# Nanobody recognition of a fungal inhibitor I9 domain-containing protein

The target was an inhibitor I9 domain-containing protein from Fungi incertae sedis.

Target sequence: MSAKTGSYIVVFKPDTPDHVIEKAAKDVEASGGKIGHRYDSTMKGFSATVPDQVITTFQAHENLDYIEADGEVTAYAKSVGIGK

Starting nanobody, numbered sequentially: EVQLLESGGGLVQAGDSLRLSCAASGRTSGIPLMGWFRQAPGKEREFVAAIRRRGGRTYYADSVKGRFTISRDNAKNTVYLQMNSLKPEDTAIYYCAAAKIVIDYLVTETSLYDYWGQGTQVTVSS

Every structure and effect described here comes from computational prediction rather than measurement.

## 1. Tyr113Gln + Asp114Leu

The Tyr113Gln + Asp114Leu variant, set against the starting baseline, was a much weaker predicted binder. In the binder's CDR3, Asp114 had hydrogen-bonded to target Gln59, which Tyr113 only grazed. Leucine cannot form that side-chain bond, but the variant had no reliable pose, and either change could have been responsible.

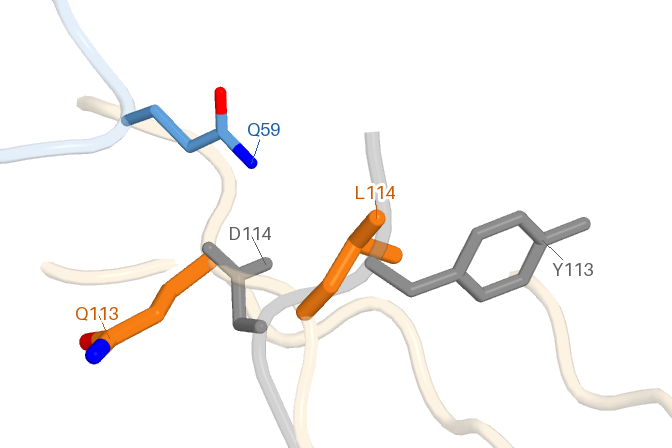
Tyr113Gln + Asp114Leu overlaid on the baseline pose near target Gln59, with old side chains gray, new ones orange and target residues blue. Dashes in these pictures mark polar contacts in a single prediction; the text follows the consensus of the predictions, so the two can differ.

## 2. Gly30Phe + Pro32Lys

With Gly30Phe + Pro32Lys, the binder was predicted to bind far less tightly. In CDR1, Pro32 had rested against target Tyr66 and Glu68, while Gly30 brushed Asp65 and Tyr66. Added bulk or the loss of proline's rigidity may explain why no credible complex emerged.

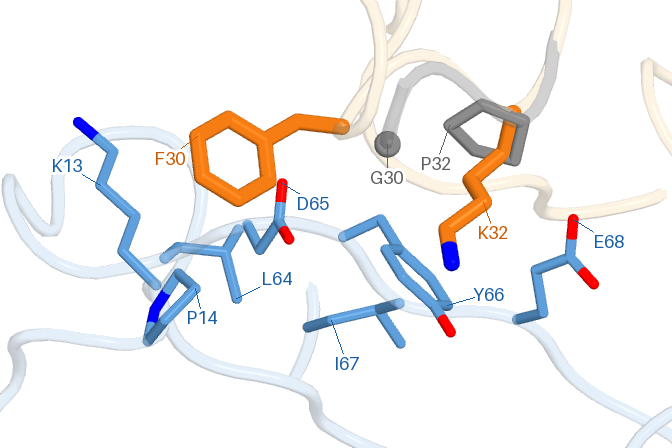
Gly30Phe + Pro32Lys overlaid on the baseline pose near target Asp65, Tyr66 and Glu68.

## 3. Ser111Gly

The Ser111Gly variant was, by prediction, about as good a binder as the baseline, and was not kept. This CDR3 residue hydrogen-bonded to target Gln59 through its backbone both before and after, suggesting that the serine side chain was dispensable.

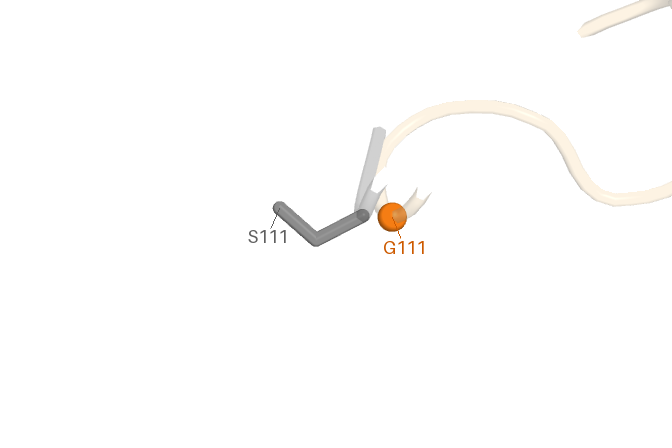
Ser111Gly, with no target residue near enough to be drawn.

## 4. Arg27Gln + Asp114Leu

Against the baseline, the Arg27Gln + Asp114Leu variant was a much weaker modelled binder, with no dependable pose. Glutamine removed a CDR1 positive charge lying beside target Lys13, a seemingly helpful exchange, while leucine again removed the group that bonded to target Gln59. Asp114Leu was thus a recurring suspect, though never tested alone.

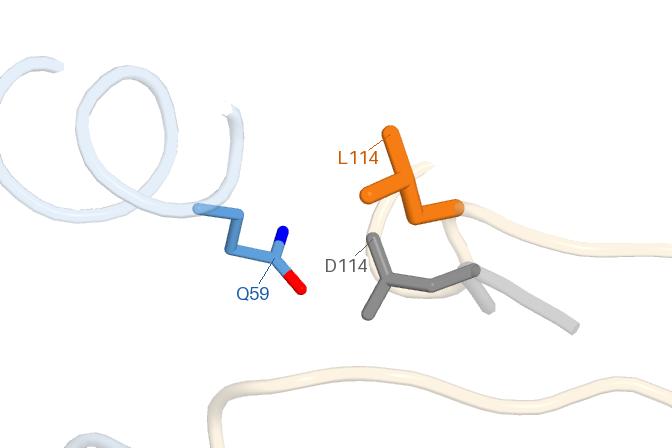
Asp114Leu beside target Gln59.

## 5. Tyr113Glu

With Tyr113Glu, the binder was expected to hold the target far less tightly, and it could not be placed reliably. Tyrosine's marginal contact with target Gln59 did not explain this. Its ring may have supported the shape of CDR3, a role that polar glutamate or glutamine would fill poorly.

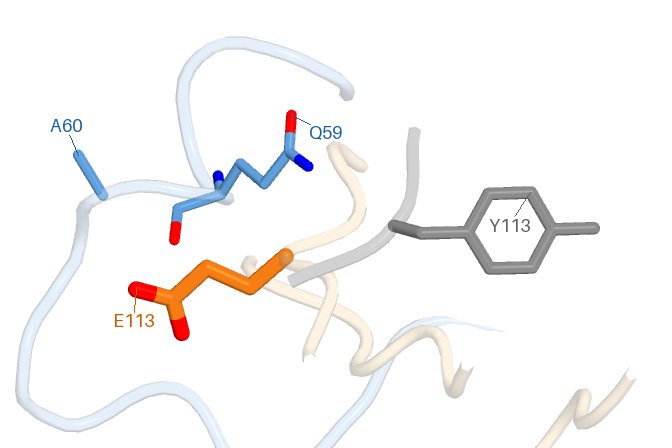
Tyr113Glu overlaid on the baseline pose near target Gln59 and Ala60.

## 6. Ile101Leu

The Ile101Leu variant was a far worse predicted binder than the baseline. Ile101 of CDR3 had nestled among target Ile55, Phe58, Gln59, Leu64 and Ile67, a largely hydrophobic patch between helix and strand. Leucine is equally large but branches farther from the backbone, so the absence of a convincing pose suggested that the site discriminated by shape.

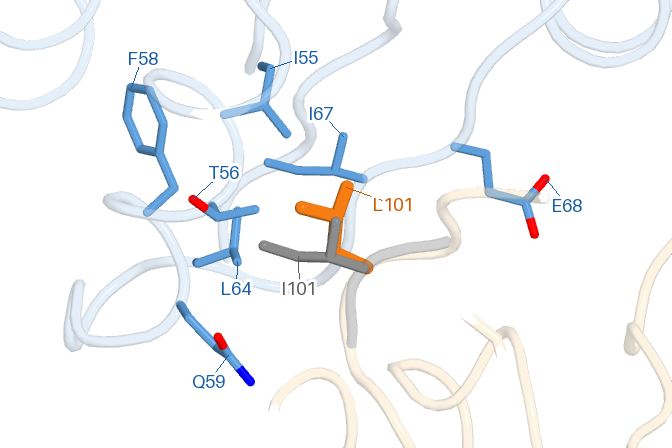
Ile101Leu overlaid on the baseline pose among target Ile55, Phe58, Gln59, Leu64 and Ile67.

## 7. Lys100Thr + Tyr113Asp

The Lys100Thr + Tyr113Asp variant was computed to be much weaker than the baseline and lacked a trustworthy pose. Lys100 of CDR3 had paired its backbone with target Ile67, something threonine could in principle also do. Losing the Tyr113 ring may have sufficed, as in step 5, leaving threonine's effect unknown.

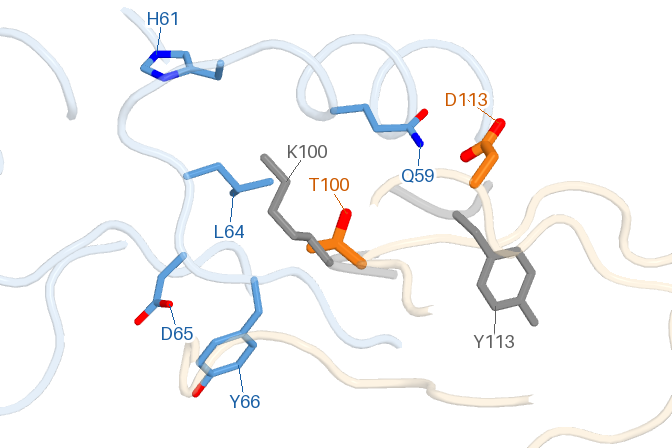
Lys100Thr + Tyr113Asp overlaid on the baseline pose near target Gln59, His61 and Leu64.

## 8. Pro32Gly + Ile101Met

With Pro32Gly + Ile101Met, predicted binding was far looser, and no pose was well supported. Glycine removed the ring that lay against target Tyr66 and Glu68, while methionine offered the hydrophobic patch a flexible, unbranched chain. Either could have spoiled the fit.

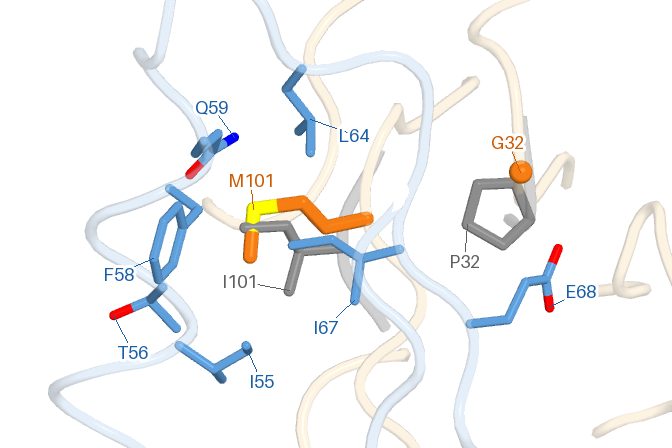
Pro32Gly + Ile101Met near target Phe58, Leu64, Ile67 and Glu68.

## 9. Tyr105Asp + Ser111Asn

The Tyr105Asp + Ser111Asn variant was a better predicted binder and became the baseline. Tyr105 of CDR3 had touched target Lys4 and hydrogen-bonded to target Asp52. Aspartate traded that bond for a salt bridge with Lys4, at the price of a like charge near Asp52. Asn111 kept the backbone bond to target Gln59. The salt bridge was a plausible source of the gain, but neither change was isolated.

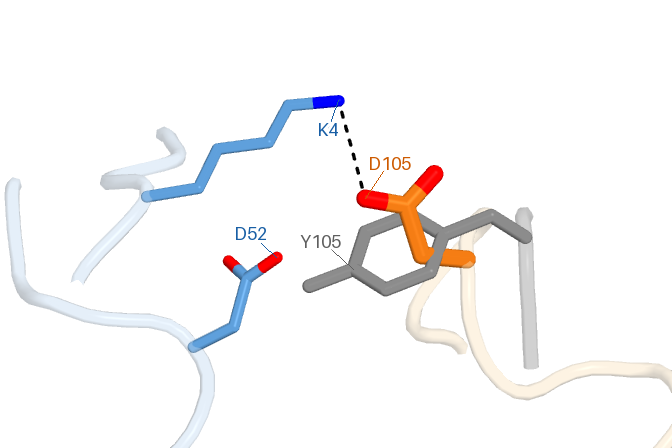
Tyr105Asp beside target Lys4 and Asp52.

## 10. Arg27Tyr + Gly30Arg

The Arg27Tyr + Gly30Arg variant was modelled as roughly equivalent to the baseline and was set aside. In this baseline, binder Arg27 formed a salt bridge with target Asp65. Tyr27 instead packed against and hydrogen-bonded to Asp65, while Arg30 took over the bridge and touched target Tyr66. Relocating the charge pair apparently brought no net benefit.

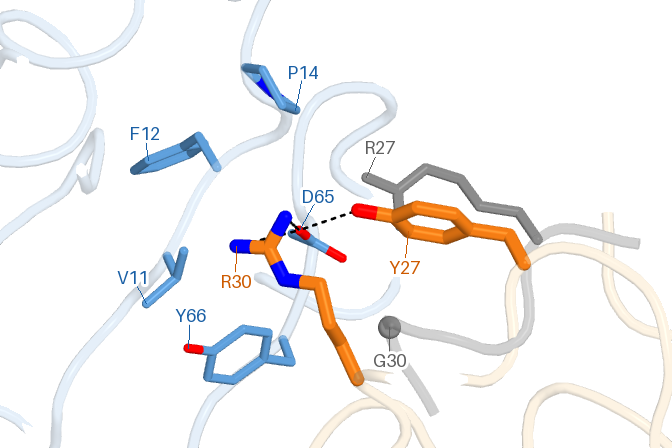
Arg27Tyr + Gly30Arg near target Pro14, Asp65 and Tyr66.

## 11. Gly30Arg + Arg54Val

With Gly30Arg + Arg54Val, the binder was predicted to bind about as tightly, so the baseline stood. Arg30 again bridged to target Asp65. In CDR2, Val54 still touched target Glu68 but lost arginine's salt bridge to it and hydrogen bond to target Tyr76. Gain and loss may have cancelled.

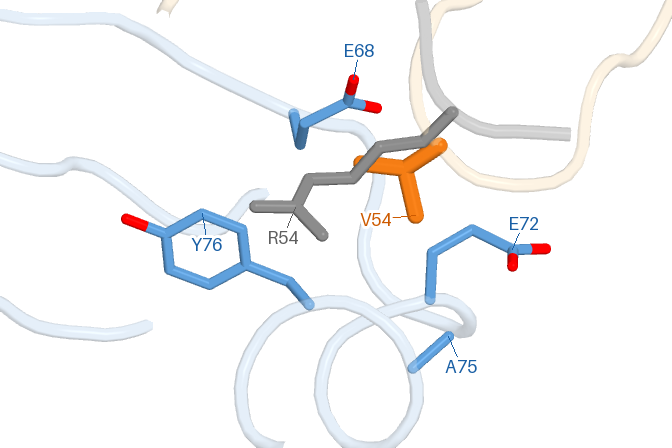
Arg54Val near target Glu68, Glu72 and Tyr76.

## 12. Pro32Gly

The Pro32Gly variant was a far worse computed binder than the baseline, with no reliable pose. This isolated a change from step 8. Proline probably both stiffened CDR1 and supplied a compact surface for target Tyr66 and Glu68, and glycine could do neither.

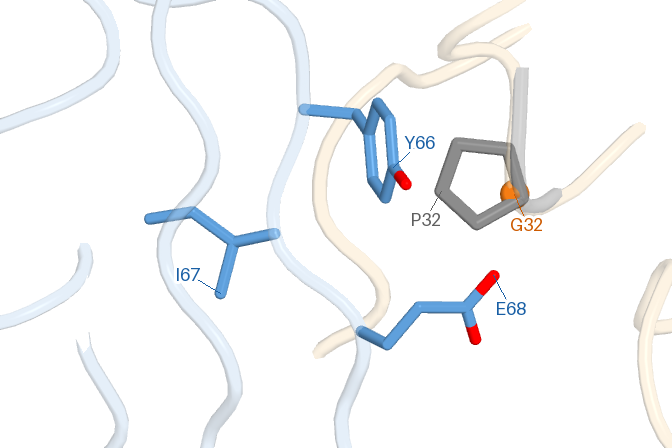
Pro32Gly overlaid on the baseline pose near target Tyr66, Ile67 and Glu68.

## 13. Pro32Phe + Ile103Leu

Set against the baseline, the Pro32Phe + Ile103Leu variant was a much weaker predicted binder and found no convincing placement. Ile103 of CDR3 had fitted against target Tyr8, Asp52 and Ile55. Leucine may have altered that fit, but phenylalanine also removed the apparently important proline, so the effects could not be separated.

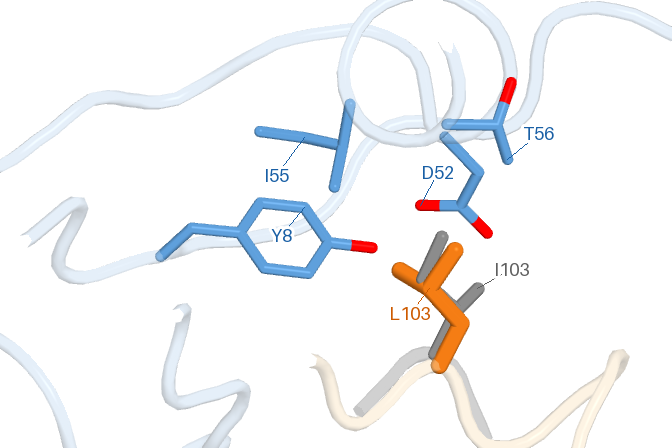
Ile103Leu overlaid on the baseline pose near target Tyr8, Asp52 and Ile55.

## 14. Gly30Ser + Lys100Arg

With Gly30Ser + Lys100Arg, the binder was predicted to bind more tightly, and both changes were carried forward. Ser30 made firmer contact with target Asp65 than glycine had. Arg100 retained the backbone pairing with target Ile67 and added a hydrogen bond to the backbone of target Gln59, a partner well suited to its far-reaching guanidinium group. Binder Arg54 meanwhile lost its packing against target Glu68.

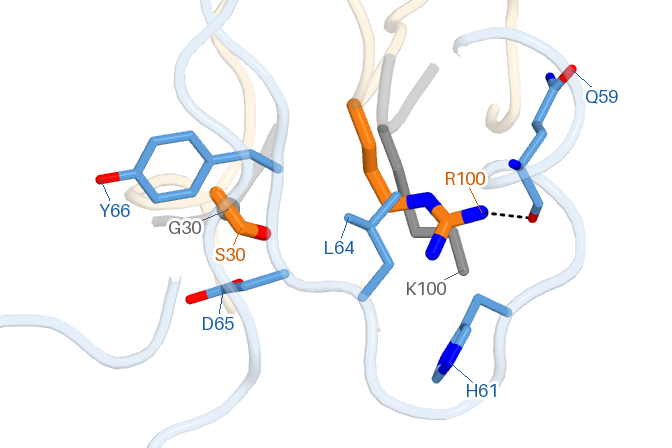
Gly30Ser + Lys100Arg near target Gln59, Leu64 and Asp65.

## 15. Arg100Asn

The Arg100Asn variant was a far worse modelled binder than the baseline. Asparagine preserved the pairing with target Ile67 but lost the bond to Gln59. Binder Ser30 and Ile101 also lost contact with target Asp65 and Phe58, respectively, although binder Val102 gained contact with Glu68. Together with the lysine and threonine results, this suggested a preference for a long, basic side chain.

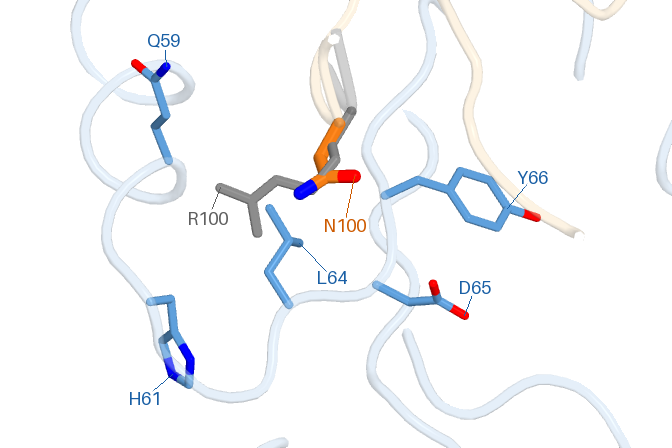
Arg100Asn near target Gln59, His61 and Leu64.

## 16. Arg52Asn

The Arg52Asn variant was a stronger predicted binder and became the baseline. Arg52 of CDR2 had formed a salt bridge with target Glu72, whereas asparagine made no lasting target contact. Binder Arg53 gained a bridge to target Glu68, and binder Arg54 stopped packing against Tyr76. Thinning three consecutive arginines may have let the remaining two settle better, though the contacts alone did not establish this.

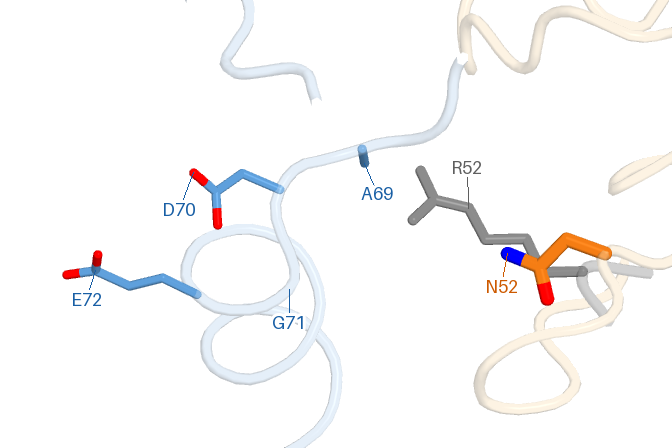
Arg52Asn near target Asp70, Gly71 and Glu72.

## 17. Ile103Pro

With Ile103Pro, the binder was expected to bind far less tightly, and the change was dropped. Proline only skimmed target Tyr8, Asp52 and Ala69, where isoleucine had packed against Tyr8, Asp52 and Ile55. A new contact between binder Ile101 and target Thr56 evidently did not compensate. Proline probably underfilled the site and may have distorted the adjacent backbone pairing.

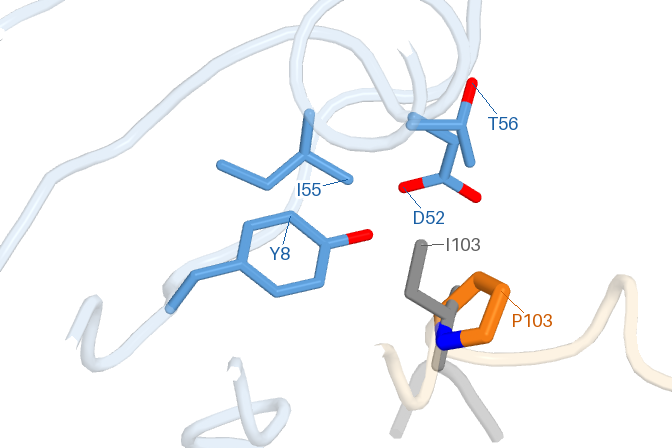
Ile103Pro near target Tyr8, Asp52, Ile55 and Thr56.

## The resulting design

The best design came from step 16 and carried Gly30Ser + Arg52Asn + Lys100Arg + Tyr105Asp + Ser111Asn. It was a far better predicted binder than the starting nanobody, with a confidently modelled interface.

Final sequence: EVQLLESGGGLVQAGDSLRLSCAASGRTSSIPLMGWFRQAPGKEREFVAAINRRGGRTYYADSVKGRFTISRDNAKNTVYLQMNSLKPEDTAIYYCAAARIVIDDLVTETNLYDYWGQGTQVTVSS

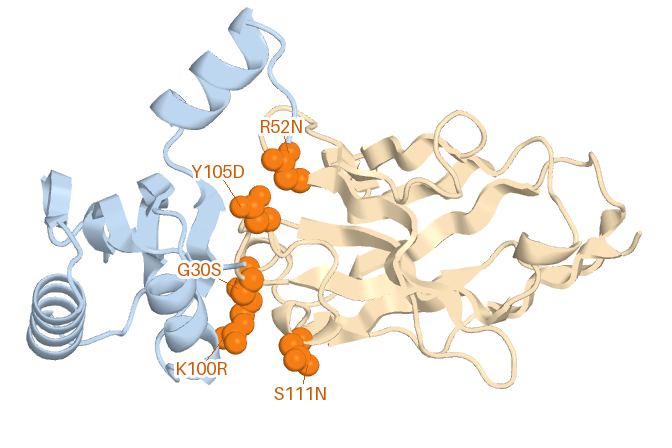
The final complex, with the target pale blue, the binder pale orange and side chains differing from the start as orange spheres.

## What the predictions favored

The predictions favored a CDR3 that paired its backbone with target Ile67 through binder positions 100 and 102. Alongside, isoleucine at 101 filled the patch around target Phe58 and Leu64, and isoleucine at 103 covered target Tyr8 and Ile55. Target Gln59 was a hydrogen-bonding hub, engaged by binder Arg100, Asp114 and the backbones of 111 and 112.

Around this core, the favored design matched charges, with binder Asp105 facing target Lys4, Arg27 facing Asp65, and Arg53 and Arg54 facing Glu68. Extra salt bridges did not guarantee improvement, and neutral asparagine was preferred to arginine at binder position 52. Positions 30 and 111 tolerated several side chains.

The predictions argued against replacing binder Pro32, shortening Arg100, reshaping either isoleucine, or exchanging Tyr113 for a polar or acidic residue despite its scant contact. Asp114 also seemed worth preserving, although that evidence came only from paired changes.